Antibody variants against Stage V sporulation protein S

The surface we are looking at belongs to Stage V sporulation protein S, from the Terrabacteria group. Our binder, an antibody Fv, covers a partly helical patch where small and hydrophobic residues lie alongside a threonine, an arginine, several acidic side chains and a loop histidine. Every structure and outcome here is a computational prediction, and none comes from an assay.

Here is the target: METLRVSGKSRPNAVAGAIAALIRTEGQLEVQAIGPAAVNQAVKALAIARSYLEGDHLDLTAQPAFVKLDLESEERTALKFVVLAHTPVR

And here is the starting antibody: VH: EVQLVESGAEVKKPGSSVKVSCKASGGTFSDIAMSWVRQAPGQGLEWMGRIIPIVGLARYAQKFQGRVTITADESTSTAYMELSSLRSEDTAVYYCARLFYVGGLISLDYWGQGTTVTVSS VL: QSALTQPASVSGSLGQSVTISCTGTSSLVGKNLKVSWYQQHPGKAPNLMIYDTNRYSGVSNRFSGSKSGNTASLTISGLQAEDEADYYCSSLLRGRLLVFGGGTKLTVL

Computed backbone of the complex, before any changes:
Amino acid sequence: METLRVSGKSRPNAVAGAIAALIRTEGQLEVQAIGPAAVNQAVKALAIARSYLEGDHLDLTAQPAFVKLDLESEERTALKFVVLAHTPVR
Amino acid sequence: EVQLVESGAEVKKPGSSVKVSCKASGGTFSDIAMSWVRQAPGQGLEWMGRIIPIVGLARYAQKFQGRVTITADESTSTAYMELSSLRSEDTAVYYCARLFYVGGLISLDYWGQGTTVTVSS
Amino acid sequence: QSALTQPASVSGSLGQSVTISCTGTSSLVGKNLKVSWYQQHPGKAPNLMIYDTNRYSGVSNRFSGSKSGNTASLTISGLQAEDEADYYCSSLLRGRLLVFGGGTKLTVL
Repeated sequence: METLRVSGKSRPNAVAGAIAALIRTEGQLEVQAIGPAAVNQAVKALAIARSYLEGDHLDLTAQPAFVKLDLESEERTALKFVVLAHTPVR
Repeated sequence: EVQLVESGAEVKKPGSSVKVSCKASGGTFSDIAMSWVRQAPGQGLEWMGRIIPIVGLARYAQKFQGRVTITADESTSTAYMELSSLRSEDTAVYYCARLFYVGGLISLDYWGQGTTVTVSS
Repeated sequence: QSALTQPASVSGSLGQSVTISCTGTSSLVGKNLKVSWYQQHPGKAPNLMIYDTNRYSGVSNRFSGSKSGNTASLTISGLQAEDEADYYCSSLLRGRLLVFGGGTKLTVL
């Protein structure tokens, strides 16, 4: 599963483009965000990616979870989103 | 309209490498994922691999794993396929093609004109 | 062995209909087989005709796709001389890698 790490400085439209591209080709990805600003950008990007996927007759689901990341000398608690391709009913 | 223009025909010796280019025009390259497909004389189509330029992710068919490298340069809207350790069986027409997506299916809707690569001693 | 099996050749007379089959194994992605169909004339790049059961933009309504279980079919009605070509199906393997069928040569009599 490919992993996309989002920061508080990430542009939601650019991240959404990457999310849509991975959903189209890989059918899944994991998005990681550390801290509230990064989580905000990740959620915005997920919402925008759904709009990009409408033209492909695709949607996505995202399951949030806590994850502990070993960054340098200390564990940090982050959020991850397990993102899966979803075929809309209509 | 998206157009794909490939580099010119190549004649190569066994054991060498070839790098074929595919320039995209008429669209936004960041919206383009590209595949490479080859066809030996009188034979069927063989999918070689793909790249998603916006994330720099390439995937390869098992048959070509270890010999093929697919890359992209967003600044020039160009994808590249490099095939190493060439042998006579690699003589084929090499196509680039754009990925087209609907409902979880991947198709190839725009194709380059093809690049003939001939491997002979 | 290929994950997609096509007949090597089919033939039909002008004005008739022909059907080209594409049969997949359970190793393909999804519950029901989804394929794309391509037409290739000699010396030319392939053209996308059908994706799943839908016609690609600009494709004549004489071309239709259907599927049942692990078999997809391309039907060409009202055969014309220019329909004489090679036809390929493609689909996704596990891991979402593309694969092509072996191709079918259509001869118009």

HC and LC mark the antibody's heavy and light chains, and numbering runs sequentially along each chain.

At the start, in CDR-H2, HC Arg50 forms a salt bridge with target Glu26, and HC Arg59 pairs with target Glu2 and Glu26. The hydrophobic residues between these arginines rest largely on helical surface. CDR-H3 reaches target Arg24, Thr25, Asp56 and His57, while LC Arg96 hydrogen-bonds to the target backbone at Arg24 and Thr25. Each candidate is made from the best design so far, which we call the reference, and is compared with it.

Candidate 1. Following HC p.Asp31Thr, the binder is predicted to bind less tightly. This CDR-H1 aspartate has no lasting contact with the target, yet with threonine the complex cannot be placed reliably. The contacts do not explain the loss, and we keep the starting design.

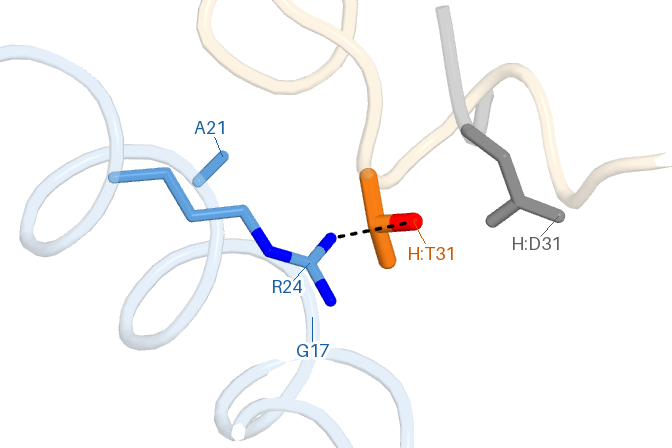
HC p.Asp31Thr, with the old side chain in gray, the new one in orange, and target Gly17, Ala21 and Arg24 in blue. Dashes in these pictures mark polar contacts in a single prediction; the text counts only contacts that most of the models share.

Candidate 2. Once HC p.Val102Tyr is made, the binder is expected to grip far more tightly than the reference does. Valine at this CDR-H3 position rests against target His57, and so does tyrosine. The partner is unchanged, so a plausible reading is that a broad aromatic ring fits the histidine better than a short, branched side chain. This becomes our reference.

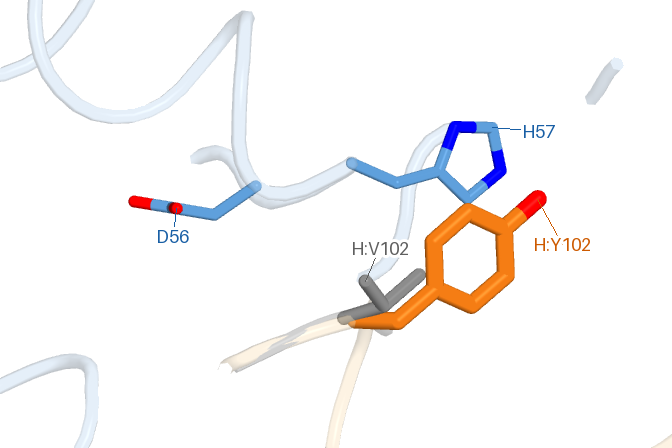
HC p.Val102Tyr beside target Asp56 and His57.

Candidate 3. The model suggests that HC p.Tyr101Ile leaves affinity far lower than before. This CDR-H3 tyrosine lies against target Arg24, Thr25 and Asp56. With isoleucine, the binder shifts and the side chain only grazes target Gly17. The ring probably spans those parts of the site in a way isoleucine cannot, and the tyrosine stays.

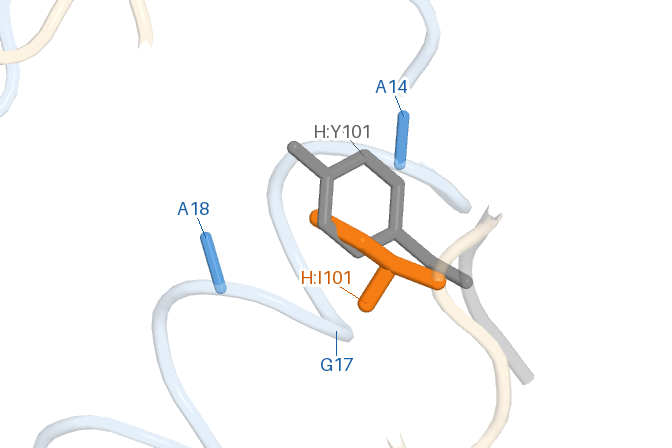
HC p.Tyr101Ile with target Ala14, Gly17 and Ala18, the old binder overlaid on the new pose.

Candidate 4. For predicted binding, LC p.Leu33Tyr is a probable wash. Neither leucine nor tyrosine at this CDR-L1 position keeps in contact with the target, so the added ring apparently has nothing to work with. We do not carry it forward.

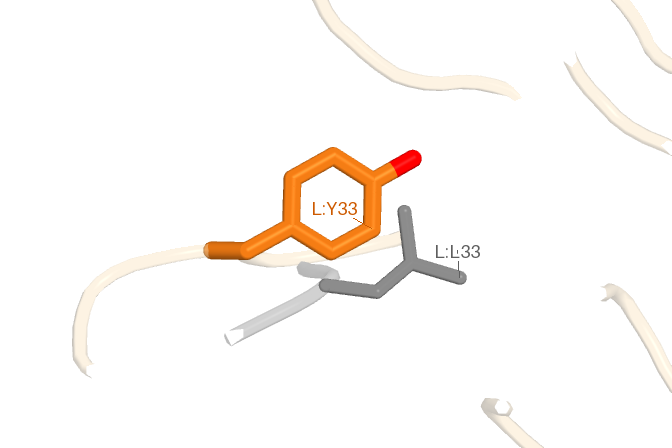
LC p.Leu33Tyr, with no target residue near enough to draw.

Candidate 5. Following HC p.Ile52His, the binder is computed to bind less tightly. Isoleucine in CDR-H2 sits against target Thr25, whereas histidine meets target Ala21. HC Arg50 gains contact with target Thr25 and LC Arg96 with target Gly27, but HC Ile54 loses target Gly17. Perhaps the wider ring fits awkwardly against the helix. The reference stands.

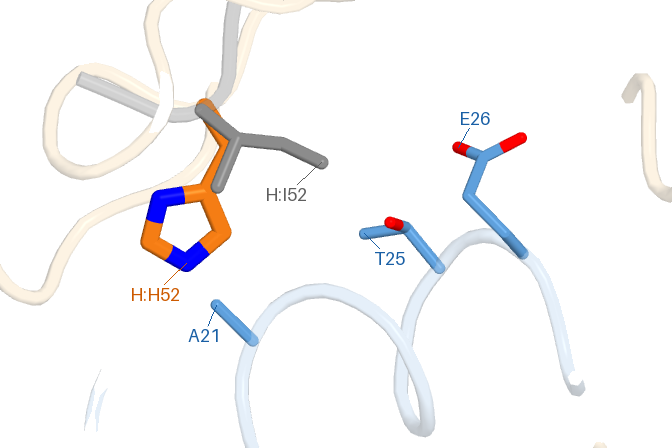
HC p.Ile52His near target Ala21, Thr25 and Glu26.

Candidate 6. Once HC p.Tyr102Ile is made, the predicted grip is far looser than that of the reference. We give up the tyrosine that leans on target His57, and no dependable binding arrangement emerges. Valine and isoleucine both trail tyrosine here, which suggests that a branched hydrophobic group is a poor substitute for the ring. We keep tyrosine.

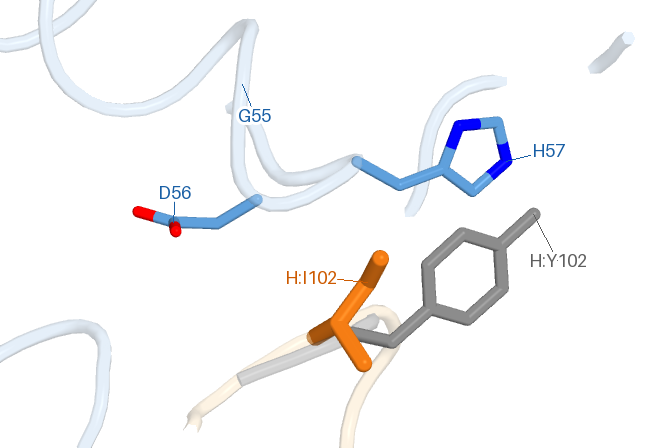
HC p.Tyr102Ile overlaid on the earlier pose, with target Gly55, Asp56 and His57.

Candidate 7. The model suggests that HC p.Gly104Asn leaves affinity about where it was. Either residue at this CDR-H3 position just brushes target Leu58 and Thr87. Elsewhere, HC Arg50 settles against target Thr25, HC Arg59 settles against target Glu26, and HC Tyr101 gains a hydrogen bond to target Thr25. Notice that extra contacts need not mean a better design. Glycine stays.

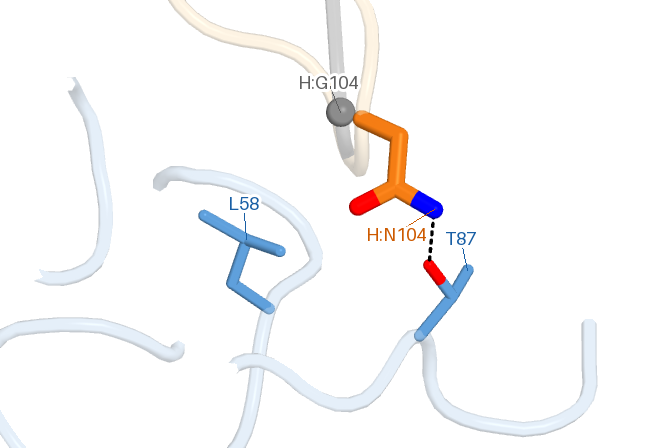
HC p.Gly104Asn beside target Leu58 and Thr87.

Candidate 8. For modelled binding, HC p.Ile52Arg is a probable impairment, and a large one. Isoleucine touches target Thr25, but with arginine the antibody's placement becomes uncertain. As with histidine, bulk may be the trouble, and another positive charge near HC Arg50 could add to it. The reference is unchanged.

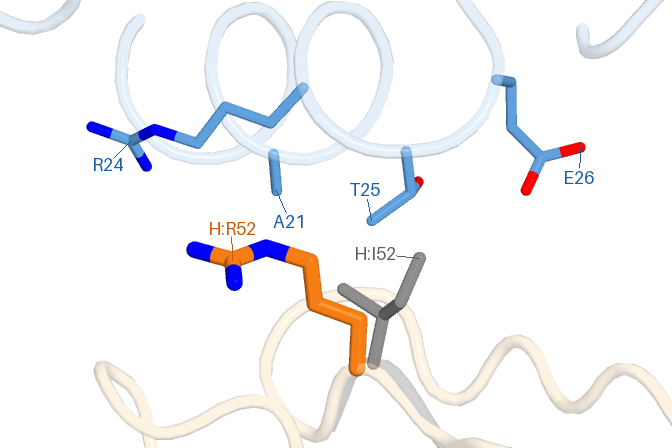
HC p.Ile52Arg overlaid on the earlier pose, with target Ala21, Arg24, Thr25 and Glu26.

Candidate 9. Following HC p.Gly103Lys, the binder is expected to bind less tightly. The hydrogen bond from this CDR-H3 backbone to the backbone of target Asp56 survives, and lysine adds contact with target His57. The gains elsewhere in candidate 7 appear again, so the contacts do not account for the decline. The loop may prefer the flexibility of glycine, which we retain.

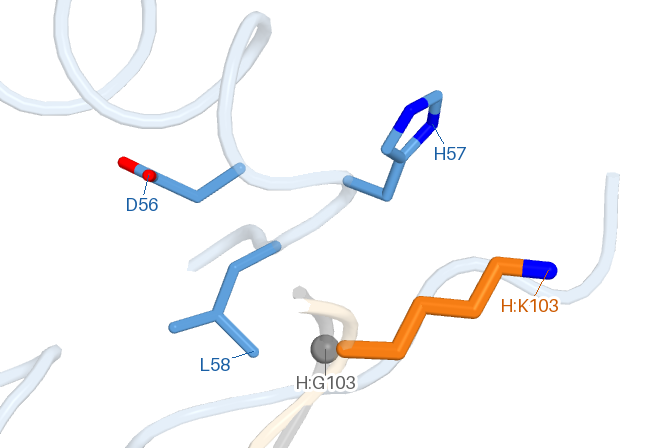
HC p.Gly103Lys near target Asp56, His57 and Leu58.

Candidate 10. Once HC p.Arg50Asn is made, the binder is predicted to grip far more loosely than the reference does. Arginine forms a salt bridge with target Glu26, and the variant has no trustworthy pose. Asparagine is shorter and neutral, so it presumably lacks both the reach and the charge for this job. Arginine stays.

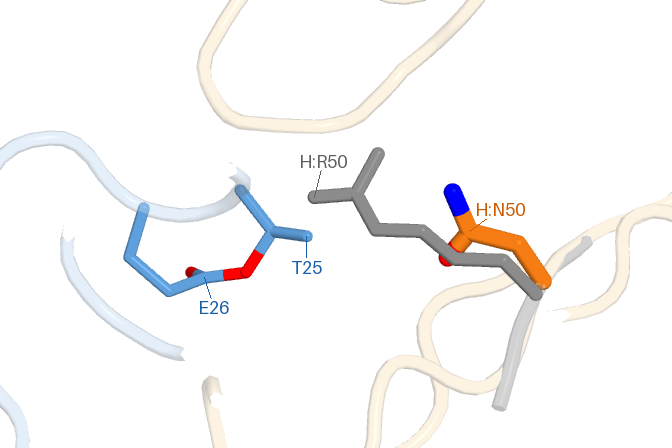
HC p.Arg50Asn overlaid on the earlier pose, with target Thr25 and Glu26.

Candidate 11. The model suggests that HC p.Arg59Asn leaves affinity far lower than before. This arginine pairs with target Glu2 and Glu26, and without it the complex cannot be modelled with confidence. The acidic patch seems to need both CDR-H2 arginines, since neither covers for the other. We keep the reference.

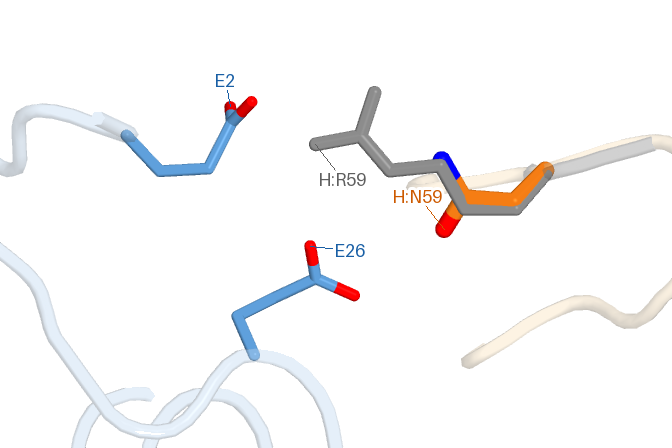
HC p.Arg59Asn overlaid on the earlier pose, with target Glu2 and Glu26.

Candidate 12. LC p.Leu98Ile comes out as a probable wash in computed binding. This CDR-L3 position makes no persistent contact with the target before or after, so moving the side chain's branch point likely goes unnoticed at the interface. Leucine remains.

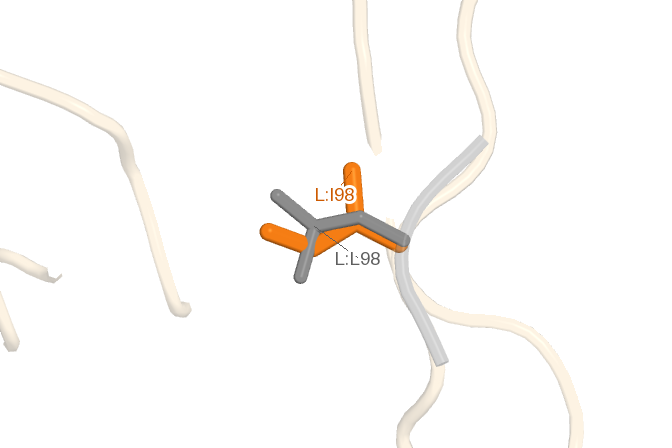
LC p.Leu98Ile, with no target residue close enough to show.

Candidate 13. Following HC p.Ile52Thr, the binder is predicted to bind more tightly. Where isoleucine presses on target Thr25, threonine only skims target Ala21 and Thr25, and HC Arg50 now lies against target Thr25. The smaller side chain may leave the arginine room to settle, which would also fit the losses with the bulkier histidine and arginine at position 52. This becomes our reference.

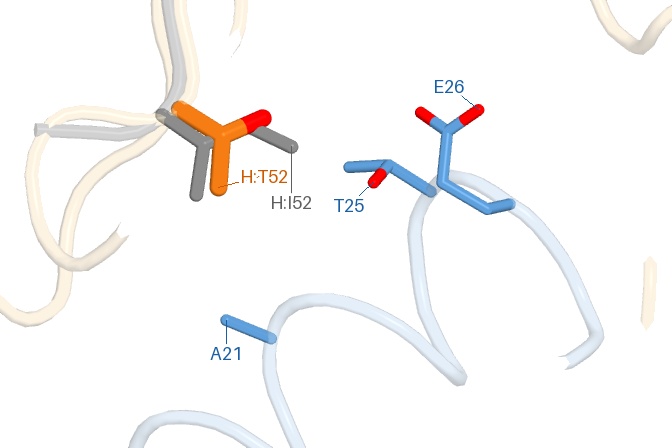
HC p.Ile52Thr near target Ala21, Thr25 and Glu26.

Candidate 14. Once HC p.Leu99Glu is made, the modelled grip is far looser than that of the reference. Both residues at this CDR-H3 position make only glancing contact with target Thr25. But the binder shifts, and HC Arg50 loses its hydrogen bond to the target's Thr25 backbone and its salt bridge with target Glu26. The new negative charge may compete for that arginine or repel the acidic patch. We keep leucine.

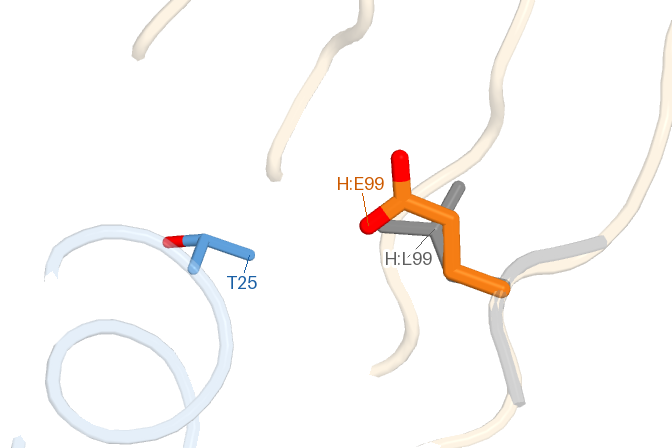
HC p.Leu99Glu beside target Thr25.

Candidate 15. The model suggests that HC p.Asp31Thr, made on the present reference, leaves affinity about where it was. Neither residue holds a contact with the target. The same mutation hurts the starting design, so its effect appears to depend on the background, perhaps because a better anchored interface tolerates more. Aspartate stays.

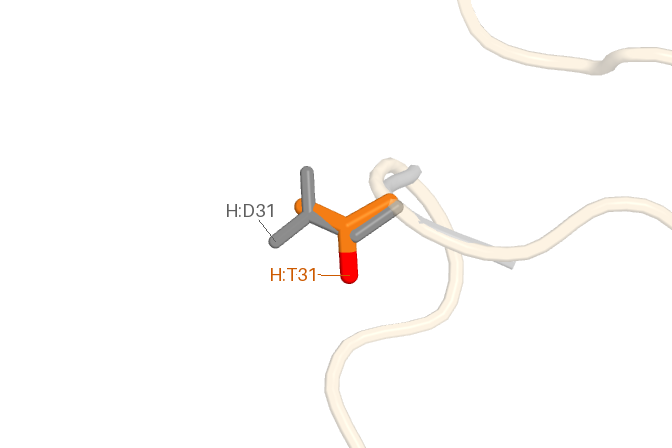
HC p.Asp31Thr, with no target residue within drawing distance.

The best design overall is candidate 13, which carries HC p.Val102Tyr and HC p.Ile52Thr. It is predicted to bind far better than the start, and its interface is modelled with confidence.

Here is its sequence: VH: EVQLVESGAEVKKPGSSVKVSCKASGGTFSDIAMSWVRQAPGQGLEWMGRITPIVGLARYAQKFQGRVTITADESTSTAYMELSSLRSEDTAVYYCARLFYYGGLISLDYWGQGTTVTVSS VL: QSALTQPASVSGSLGQSVTISCTGTSSLVGKNLKVSWYQQHPGKAPNLMIYDTNRYSGVSNRFSGSKSGNTASLTISGLQAEDEADYYCSSLLRGRLLVFGGGTKLTVL

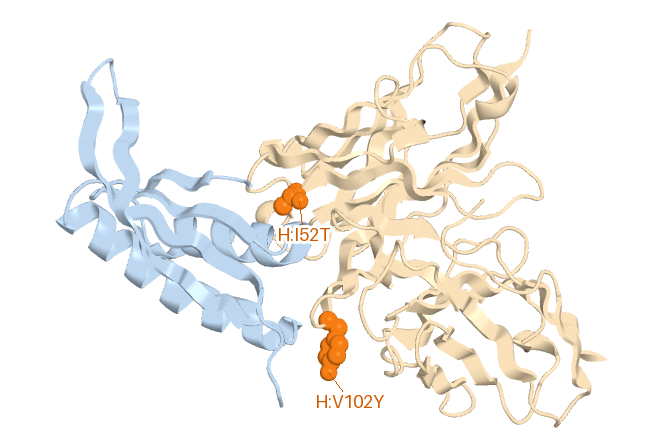
The whole final complex, with the target in pale blue, the binder in pale orange, and the side chains from HC p.Ile52Thr and HC p.Val102Tyr as orange spheres.

So what does this target want from a binder? The predictions favor long, positive side chains facing its acidic patch: HC Arg50 at target Glu26, and HC Arg59 at target Glu2 and Glu26. They favor aromatic rings in CDR-H3, with HC Tyr101 across target Arg24, Thr25 and Asp56, and HC Tyr102 against target His57. They also favor small residues next to these anchors, namely threonine at HC 52 and glycine at HC 103, whose backbone hydrogen-bonds to the target backbone at Asp56 and His57.

HC Ile54, Val55 and Leu57 supply further packing, and LC Arg96 holds the target backbone at Arg24 and Thr25, although no candidate tests their preferences. The mutations tried at HC 104, LC 33 and LC 98 make little difference.

The predictions argue against trading the CDR-H2 arginines for short neutral residues, replacing either tyrosine with a branched aliphatic side chain, adding bulk at HC 52 or HC 103, and putting a negative charge at HC 99.